Interviewer: The target is a MIP18 family-like domain-containing protein from Bacilli: MDEALKENLIGALENVIDPELGIDIVNLGLIYDVDLNEEGTAIVTMTLTAMGCPLAGHIEADVKAALSDIPEVKDTQVNIVWSPPWSKDKMSRYAKIALGIPD

The starting nanobody is: AVQLQASGGGFVQPGGSLRLSCAASGFTFSAFIMGWFRQAPGKEREFVSYILRNPGRTYYEDSVKGRFTISRDNSKNTVYLQMNSLRAEDTATYYCAAERPPLGDGPEIEYWGQGTQVTVSS

Predicted complex (target, then binder):
């Protein structure tokens, strides 16, 4: 996958908001990898801020919807992983400021 | 070479308006979150505003909400700060900044401009 297409996929994921925190999943540091295979399947490897989050299905559905607008994407697979575990240090500076978290 | 060239500062009376511009070069502007920070003499640099890569999501420090508006034009590689209802406490050097958050655990990429002076005084 070329870098321009990867940036487009990541840019679309910035529209997926964690409804508890009000910050997009990219800036929360929840996205570990994004790939697009030759069959047009986008493969999103991501985590959540806590295991057993009741909004996991909502976030997964929003990921699929956000990427479906990209012409190269025919299908989306969301892989929720728990290793490495998420921590606040994975957030961008913007996200830390928005949530009032000291650097 | 990466450059962030801030301009549009000046002297203005309380209640007045200024529009700051920050022209960027040397990096892929559309891939970066853009922001404004400010620093008054003898004080720490403080956050003013951020705008995400797709224009429409913005965040503001509480004291500037409703008075300042950040915007960006990716075709001109430029971020703007419209400052209305200016107050004496808005006096500072205003700096634009660019951030690309890491994917996974990669290092954060961050660039800073030289700044432009804003002075609000009667």
């Amino acid at each position: 996958m070329d870098e321009a297409l990867k940036e487009n996929l990541i840019g679309a994921l910035e529209n997926v908001i964690d409804p508890e925190l009000g910050i997009d999943i990219v800036n929360l540091g929840l996205i570990y990898d994004v790939d697009l295979n030759e069959e047009g399947t986008a493969i999103v490897t991501m985590t959540l801020t806590a295991m057993g989050c009741p909004l996991a299905g909502h976030i997964e559905a929003d990921v699929k919807a956000a990427l479906s607008d990209i012409p190269e994407v025919k299908d989306t697979q969301v892989n929720i992983v728990w290793s490495p575990p998420w921590s606040k240090d994975k957030m961008s500076r913007y996200a830390k400021i928005a949530l009032g978290i000291p650097d | 070479a990466v450059q962030l060239q801030a301009s549009g500062g000046g002297f203005v009376q309380p209640g007045g308006s200024l529009r700051l511009s920050c022209a960027a070069s040397g990096f892929t502007f559309s891939a970066f979150i853009m922001g404004w920070f400010r620093q008054a003499p003898g004080k720490e640099r403080e956050f003013v505003s951020y705008i995400l890569r797709n224009p429409g999501r913005t965040y503001y420090e509480d004291s500037v909400k409703g008075r300042f508006t950040i915007s960006r034009d990716n075709s001109k590689n430029t971020v703007y700060l419209q400052m209305n209802s200016l107050r004496a406490e808005d006096t500072a050097t205003y700096y634009c900044a660019a951030e690309r958050p890491p994917l996974g655990d990669g290092p954060e990429i961050e660039y800073w401009g030289q700044g432009t002076q804003v002075t609000v005084s009667s």

Designer: All structures and binding outcomes here are computed predictions, not measurements.

Interviewer: Does Y50D+Y59F push the binder's predicted affinity up or down?

Designer: Down, by a lot. In the starting binder's CDR2, Tyr50 rests against target Tyr94, while Tyr59 covers target Tyr94, Ile97 and Ala98. The candidate cannot be placed reliably, so its contacts are unknown. A charged aspartate probably suits this hydrophobic helix poorly, though the two substitutions aren't separated. The starting design remains our template.

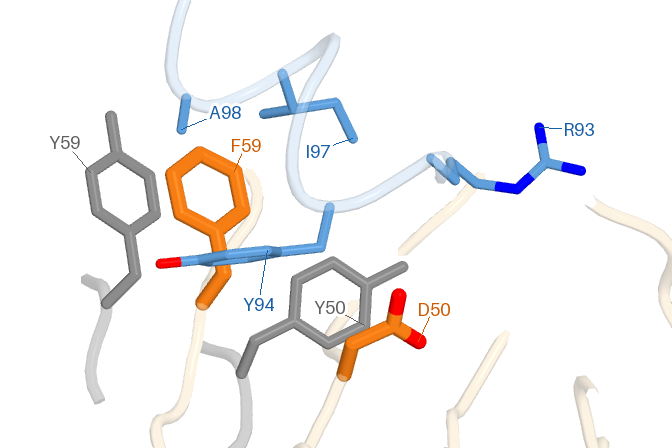
Y50D+Y59F near target Tyr94, Ile97 and Ala98, with old side chains gray, new ones orange and target residues blue. In every panel, a dashed line is a polar contact in that particular model; only those that persist from model to model count as bonds in the text.

Interviewer: Is the N54T candidate predicted to retain less affinity than the template?

Designer: No, it holds more, and becomes the template. Binder Asn54 in CDR2 only grazes target Gly11 and Asn15. Threonine is similarly peripheral, adding a faint contact with target Glu14. The gain belongs to this substitution, but the contacts don't explain it.

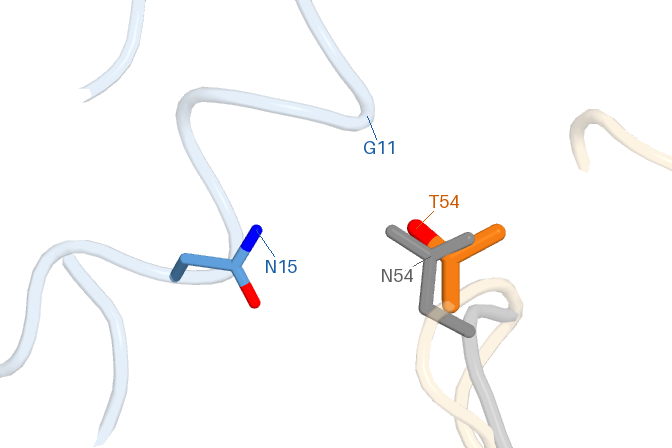
N54T beside target Gly11 and Asn15.

Interviewer: Is modelled binding preserved, improved or reduced following L52V+R53Q?

Designer: Reduced, so the template stays. Binder Val52 still meets target Tyr94, as leucine did. Next door, Gln53 remains against target Glu14 but loses arginine's salt bridge to target Glu7 and its hydrogen bond to that residue's backbone. Binder Thr28 picks up a hydrogen bond to Glu7, while binder Gly104 loses its backbone bond with target Tyr32. Either the lost bonds or the shorter valine could be responsible.

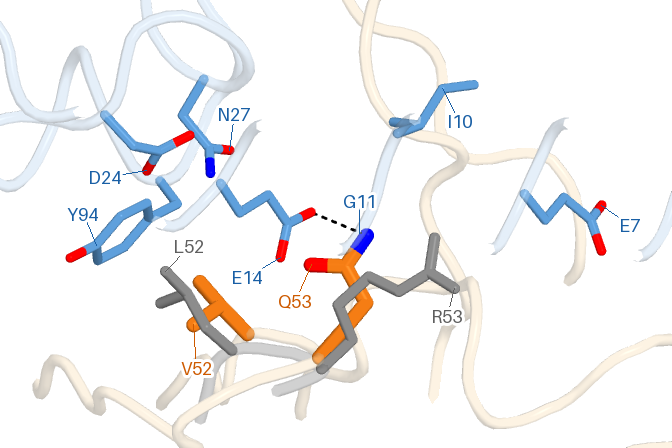
L52V+R53Q with target Glu7, Glu14 and Tyr94.

Interviewer: Should we expect the target to be bound less tightly after Y59F+L103F+D105V?

Designer: No, about equally tightly, and the template is unchanged. Binder Phe59 covers the same patch as tyrosine, suggesting the hydroxyl is dispensable. In CDR3, Phe103 keeps leucine's contacts with target Ile10 and Ile31, trading Tyr32 for Lys6, Asp33 and Val34. Binder Val105 gives up aspartate's faint contacts with target Pro84 and Lys90. Hydrogen bonds to the target backbone at Tyr32 and Arg93 also disappear, so gains and losses may cancel.

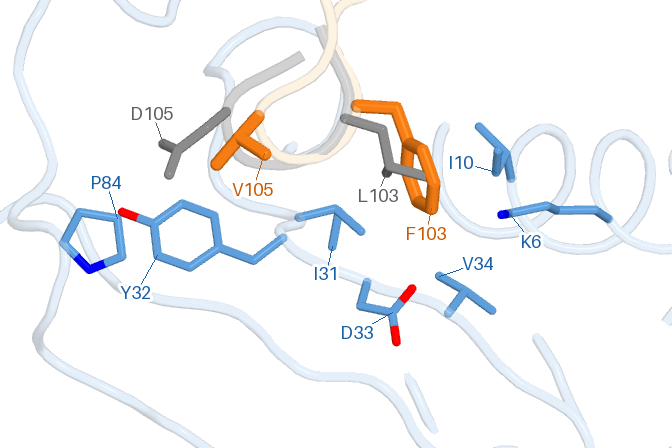
L103F+D105V with target Ile10, Ile31, Val34 and Pro84.

Interviewer: True or false: T54H+Y59D would boost predicted affinity.

Designer: False; it goes down, and neither is kept. Binder His54 sits more fully against target Gly11 than threonine did, but binder Asp59 abandons target Tyr94 and Ile97 and merely brushes Ala98. Hydrogen bonds to the target backbone at Glu14 and Tyr32 go too. My reading is that a short, charged side chain cannot replace a ring over that hydrophobic patch.

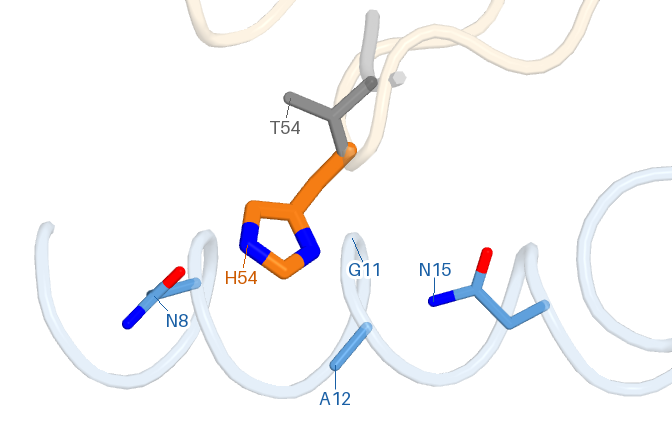
T54H near target Gly11, Ala12 and Asn15.

Interviewer: Which way does R57K+Y59W move the computed affinity?

Designer: Down, so we keep the template. Binder Arg57 forms a salt bridge with target Asp24 and a hydrogen bond to the backbone of target Glu14, whereas lysine finds no lasting partner. Arginine's branched tip may matter beyond its charge. Binder Trp59, despite its size, also loses target Ile97 while retaining Tyr94 and Ala98, so both substitutions could contribute.

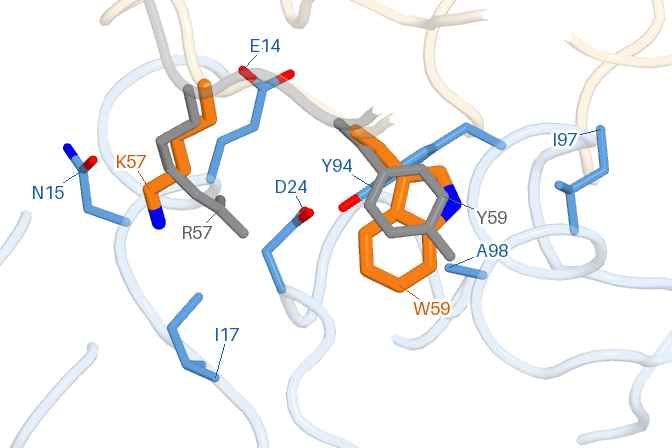
R57K+Y59W with target Glu14, Asp24, Tyr94 and Ile97.

Interviewer: Does R53A+E108G leave less predicted affinity than the template has?

Designer: No, about the same, and it isn't carried forward. Binder Ala53 loses arginine's bonds to target Glu7 and only skims Glu14. In CDR3, Gly108 loses glutamate's hydrogen bond to the backbone of target Arg93, and Gly104 lets go of target Tyr32. These polar contacts appear expendable, perhaps because water competes well for the same groups.

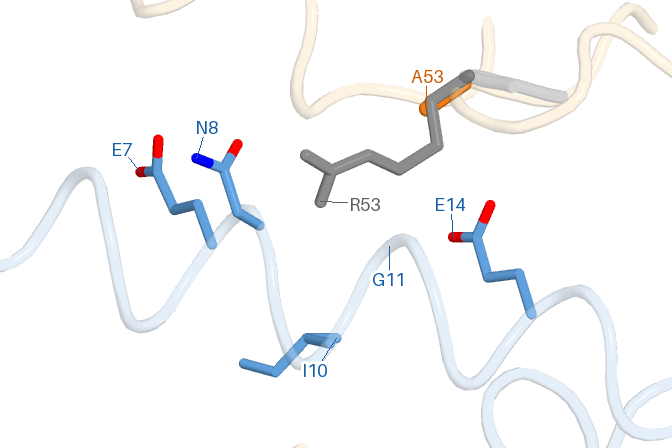
R53A beside target Glu7 and Glu14.

Interviewer: Following L52I+E110D, is predicted binding preserved, improved or reduced?

Designer: Reduced, and the template stands. Binder Leu52 lies against target Tyr94, but isoleucine, which branches closer to the backbone, makes no consistent contact. Binder Asp110 keeps glutamate's salt bridge to target Arg93. Meanwhile, binder Glu99, Gly104 and Glu108 lose hydrogen bonds to the target backbone at Tyr94, Tyr32 and Arg93, respectively. Even conservative changes in shape and reach seem able to disturb this fit.

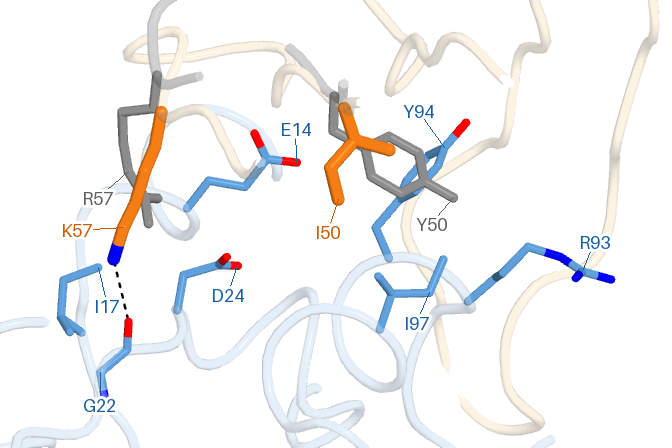
L52I near target Asp24, Asn27 and Tyr94.

Interviewer: Will the modelled grip on the target loosen after Y50I+R57K?

Designer: Yes, so both are dropped. Binder Ile50 still contacts target Tyr94, but Lys57 forfeits arginine's bonds to target Glu14 and Asp24 for a glancing contact with Gly22. Binder Arg53 loses its salt bridge, and Glu99 loses some of its hold on target Arg93 and Tyr94. New contacts from CDR3 prolines to target Val26 and Ser92 apparently don't compensate. Suspicion falls on lysine again, though removing the tyrosine ring may also hurt.

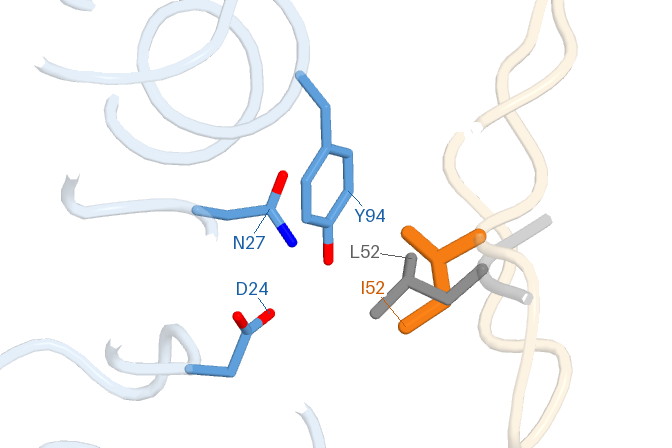
Y50I+R57K with target Glu14, Gly22, Asp24 and Tyr94.

Interviewer: True or false: R53Y+G104H is expected to raise affinity.

Designer: False; it falls, and the template stays. Binder Tyr53 exchanges arginine's bonds to target Glu7 for hydrogen bonds to Glu14 and Asn27. Binder His104 shifts glycine's backbone pairing from target Tyr32 to Ile31 and leans on Tyr32, Pro84 and Lys90. Binder Glu99 gains a salt bridge to target Arg93 but leaves Ser92. However, binder Arg57 loses its bonds to target Glu14 and Asp24, which may outweigh everything gained.

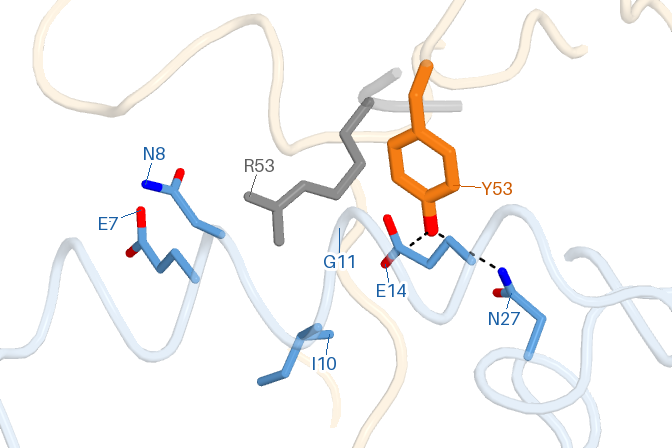
R53Y near target Glu7, Glu14 and Asn27.

Interviewer: I'd welcome your opinion on whether T54S+Y59F sends predicted affinity up or down.

Designer: Up, and this candidate becomes the template. Binder Ser54 stays lightly in touch with target Glu14 and Asn15, dropping Gly11. Binder Phe59 preserves the ring's contacts with target Tyr94, Ile97 and Ala98, while the backbone bond from binder Gly104 to target Tyr32 is lost. Phenylalanine plausibly suits that nonpolar patch, but it also appeared in a neutral combination, and the contacts offer no clear cause.

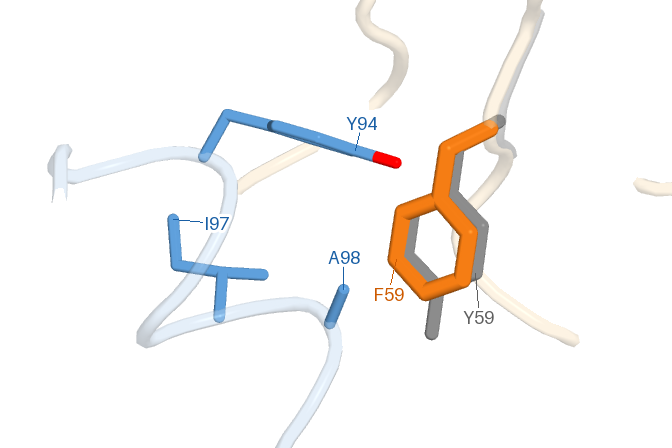
Y59F beside target Tyr94, Ile97 and Ala98.

Interviewer: Does the L52Y+P101A candidate retain less computed affinity than this template?

Designer: Yes, far less, and it is discarded. In the template, binder Leu52 meets target Tyr94, and Pro101 in CDR3 nestles against target Val26, Asn27 and Ser92. No dependable bound arrangement emerges for the candidate. Tyrosine might crowd the interface, or alanine might relax a loop that proline held in shape.

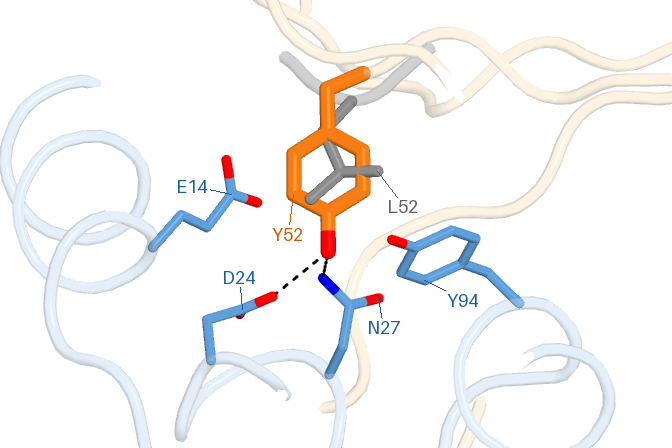
L52Y with target Glu14, Asp24, Asn27 and Tyr94.

Interviewer: Does R100K+L103I preserve, improve or reduce modelled binding?

Designer: It improves it, and both join the template. Binder Lys100 retains arginine's salt bridge to target Glu7, and Ile103 retains leucine's hydrophobic contacts with target Ile10 and Ile31. The differences lie elsewhere: binder Tyr50 reaches target Ile97, binder Trp112 meets target Arg93, and binder Pro101 leaves target Ser92. A subtle resettling may explain the gain, with neither substitution singled out.

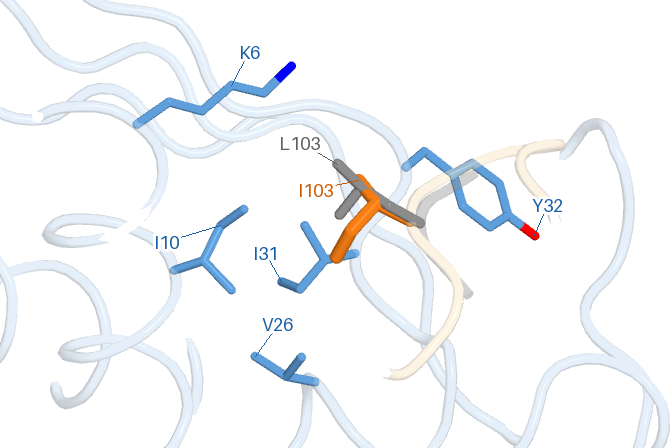
L103I near target Ile10, Val26 and Ile31.

Interviewer: Is the target predicted to be held less tightly after Y50S+G104H+E108A?

Designer: Yes, much less tightly, so none is adopted. In the template, binder Tyr50 contacts target Tyr94 and Ile97, Gly104 pairs backbones with target Ile31, and Glu108 engages target Ser92 and the Arg93 backbone. The candidate's placement is too uncertain to interpret. Earlier candidates still docked with His104 or without Glu108, which makes the small, polar Ser50 my main suspect.

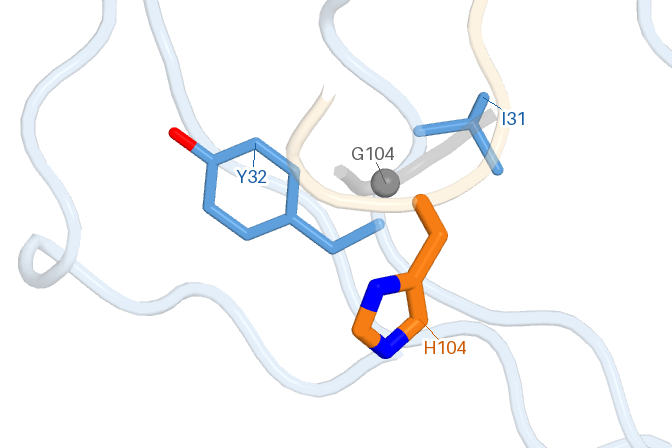
G104H beside target Ile31 and Tyr32.

Interviewer: True or false: I33L+R53I+E110L would increase computed affinity.

Designer: True, and it becomes the template. In CDR1, Leu33 settles against target Tyr94, which isoleucine hardly reached. Binder Ile53 gives up arginine's salt bridges to target Glu7 and Glu14, but its backbone hydrogen-bonds to Glu14, as does that of binder Ser54. Binder Leu110 replaces a salt bridge with packing against target Arg93.

Binder Leu52 and Pro102 also gain contacts with target Glu14 and Val26, while binder Phe37, Tyr50 and Lys100 lose theirs with target Arg93, Ile97 and Glu7, respectively. Together, closer fit and backbone bonds seem to outweigh the charge pairs.

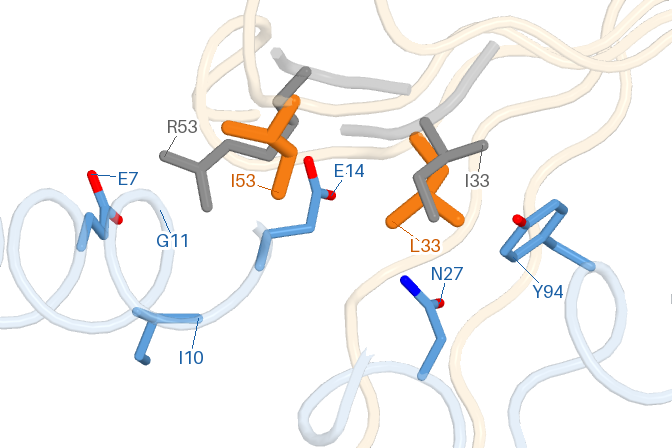
I33L+R53I with target Glu7, Glu14, Asn27 and Tyr94.

Interviewer: Does I103W+D105W+L110Q take the expected affinity up or down?

Designer: Down, so the template holds. Binder Trp103 keeps target Ile10 and Ile31 and adds Lys6. Binder Trp105 swaps aspartate's salt bridge with target Lys90 for contact with Pro84. Binder Gln110 hydrogen-bonds to target Arg93 where leucine lay against it, and binder Phe37 regains that arginine. The cost might come from the lost charge pair, the bulky rings or the missing leucine.

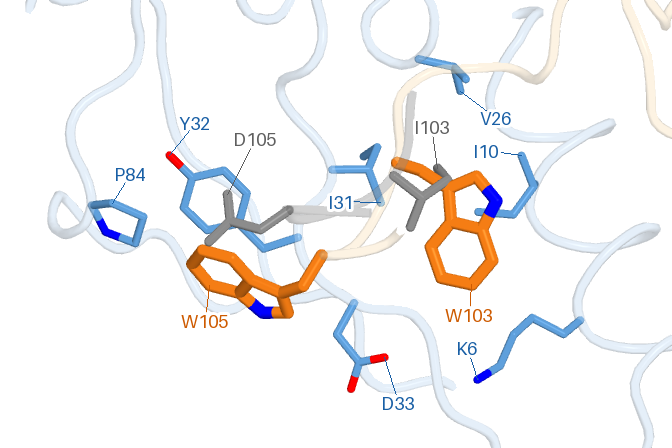
I103W+D105W near target Lys6, Ile10, Ile31 and Pro84.

Interviewer: Does L33I+I103L retain less predicted affinity than the template?

Designer: No, about the same, so the template is kept. Binder Ile33 contacts target Tyr94 as leucine did, and binder Leu103 takes over against target Ile10 and Ile31. In this setting, either pair of branched hydrophobic side chains appears to serve.

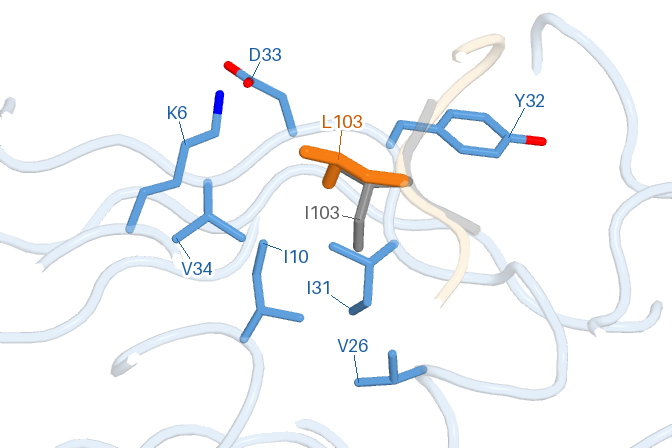
I103L beside target Ile10, Val26 and Ile31.

Interviewer: Which design comes out best overall?

Designer: The one carrying I33L+R53I+N54S+Y59F+R100K+L103I+E110L. It is predicted to bind far better than the start, with a confidently modelled interface.

Its sequence is: AVQLQASGGGFVQPGGSLRLSCAASGFTFSAFLMGWFRQAPGKEREFVSYILISPGRTFYEDSVKGRFTISRDNSKNTVYLQMNSLRAEDTATYYCAAEKPPIGDGPEILYWGQGTQVTVSS

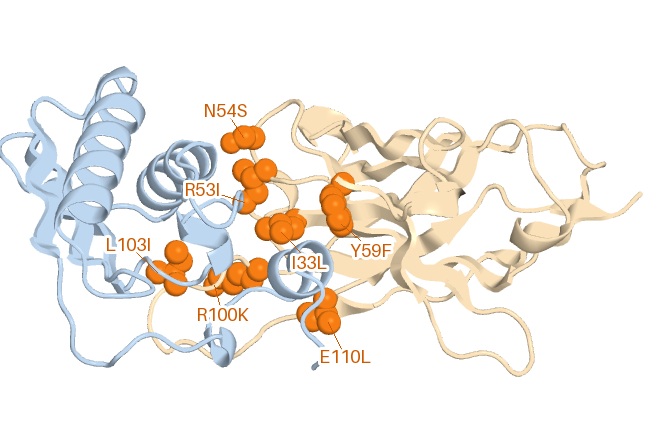
The final complex, with the target pale blue, the binder pale orange and side chains that differ from the start as orange spheres.

Interviewer: What does this target want from a binder?

Designer: The predictions favor hydrophobic cover over target Tyr94, Ile97 and Ala98. Binder Leu33, Tyr50, Leu52 and Phe59 gather around that tyrosine, while framework Phe37 and Phe47 meet the isoleucine. Binder position 103 suits isoleucine or leucine against target Ile10 and Ile31, and binder Leu110 can lie along target Arg93.

They also favor particular polar anchors: binder Arg57 to target Asp24 and the Glu14 backbone, binder Glu99 to the target backbone at Arg93 and Tyr94, and binder Gly104 to the backbone of target Ile31. A small hydroxyl side chain suits binder position 54, where serine ends up hydrogen-bonding to target Gly11, Glu14 and Asn15. Binder Asp105 may be worth keeping for target Lys90, whereas salt bridges to target Glu7 look optional.

The cautions are inferred from combined substitutions. In the binder, the predictions disfavor small polar residues at 50, aspartate at 59, lysine at 57 and replacing Leu52, as well as added bulk that gains contacts at the expense of those anchors.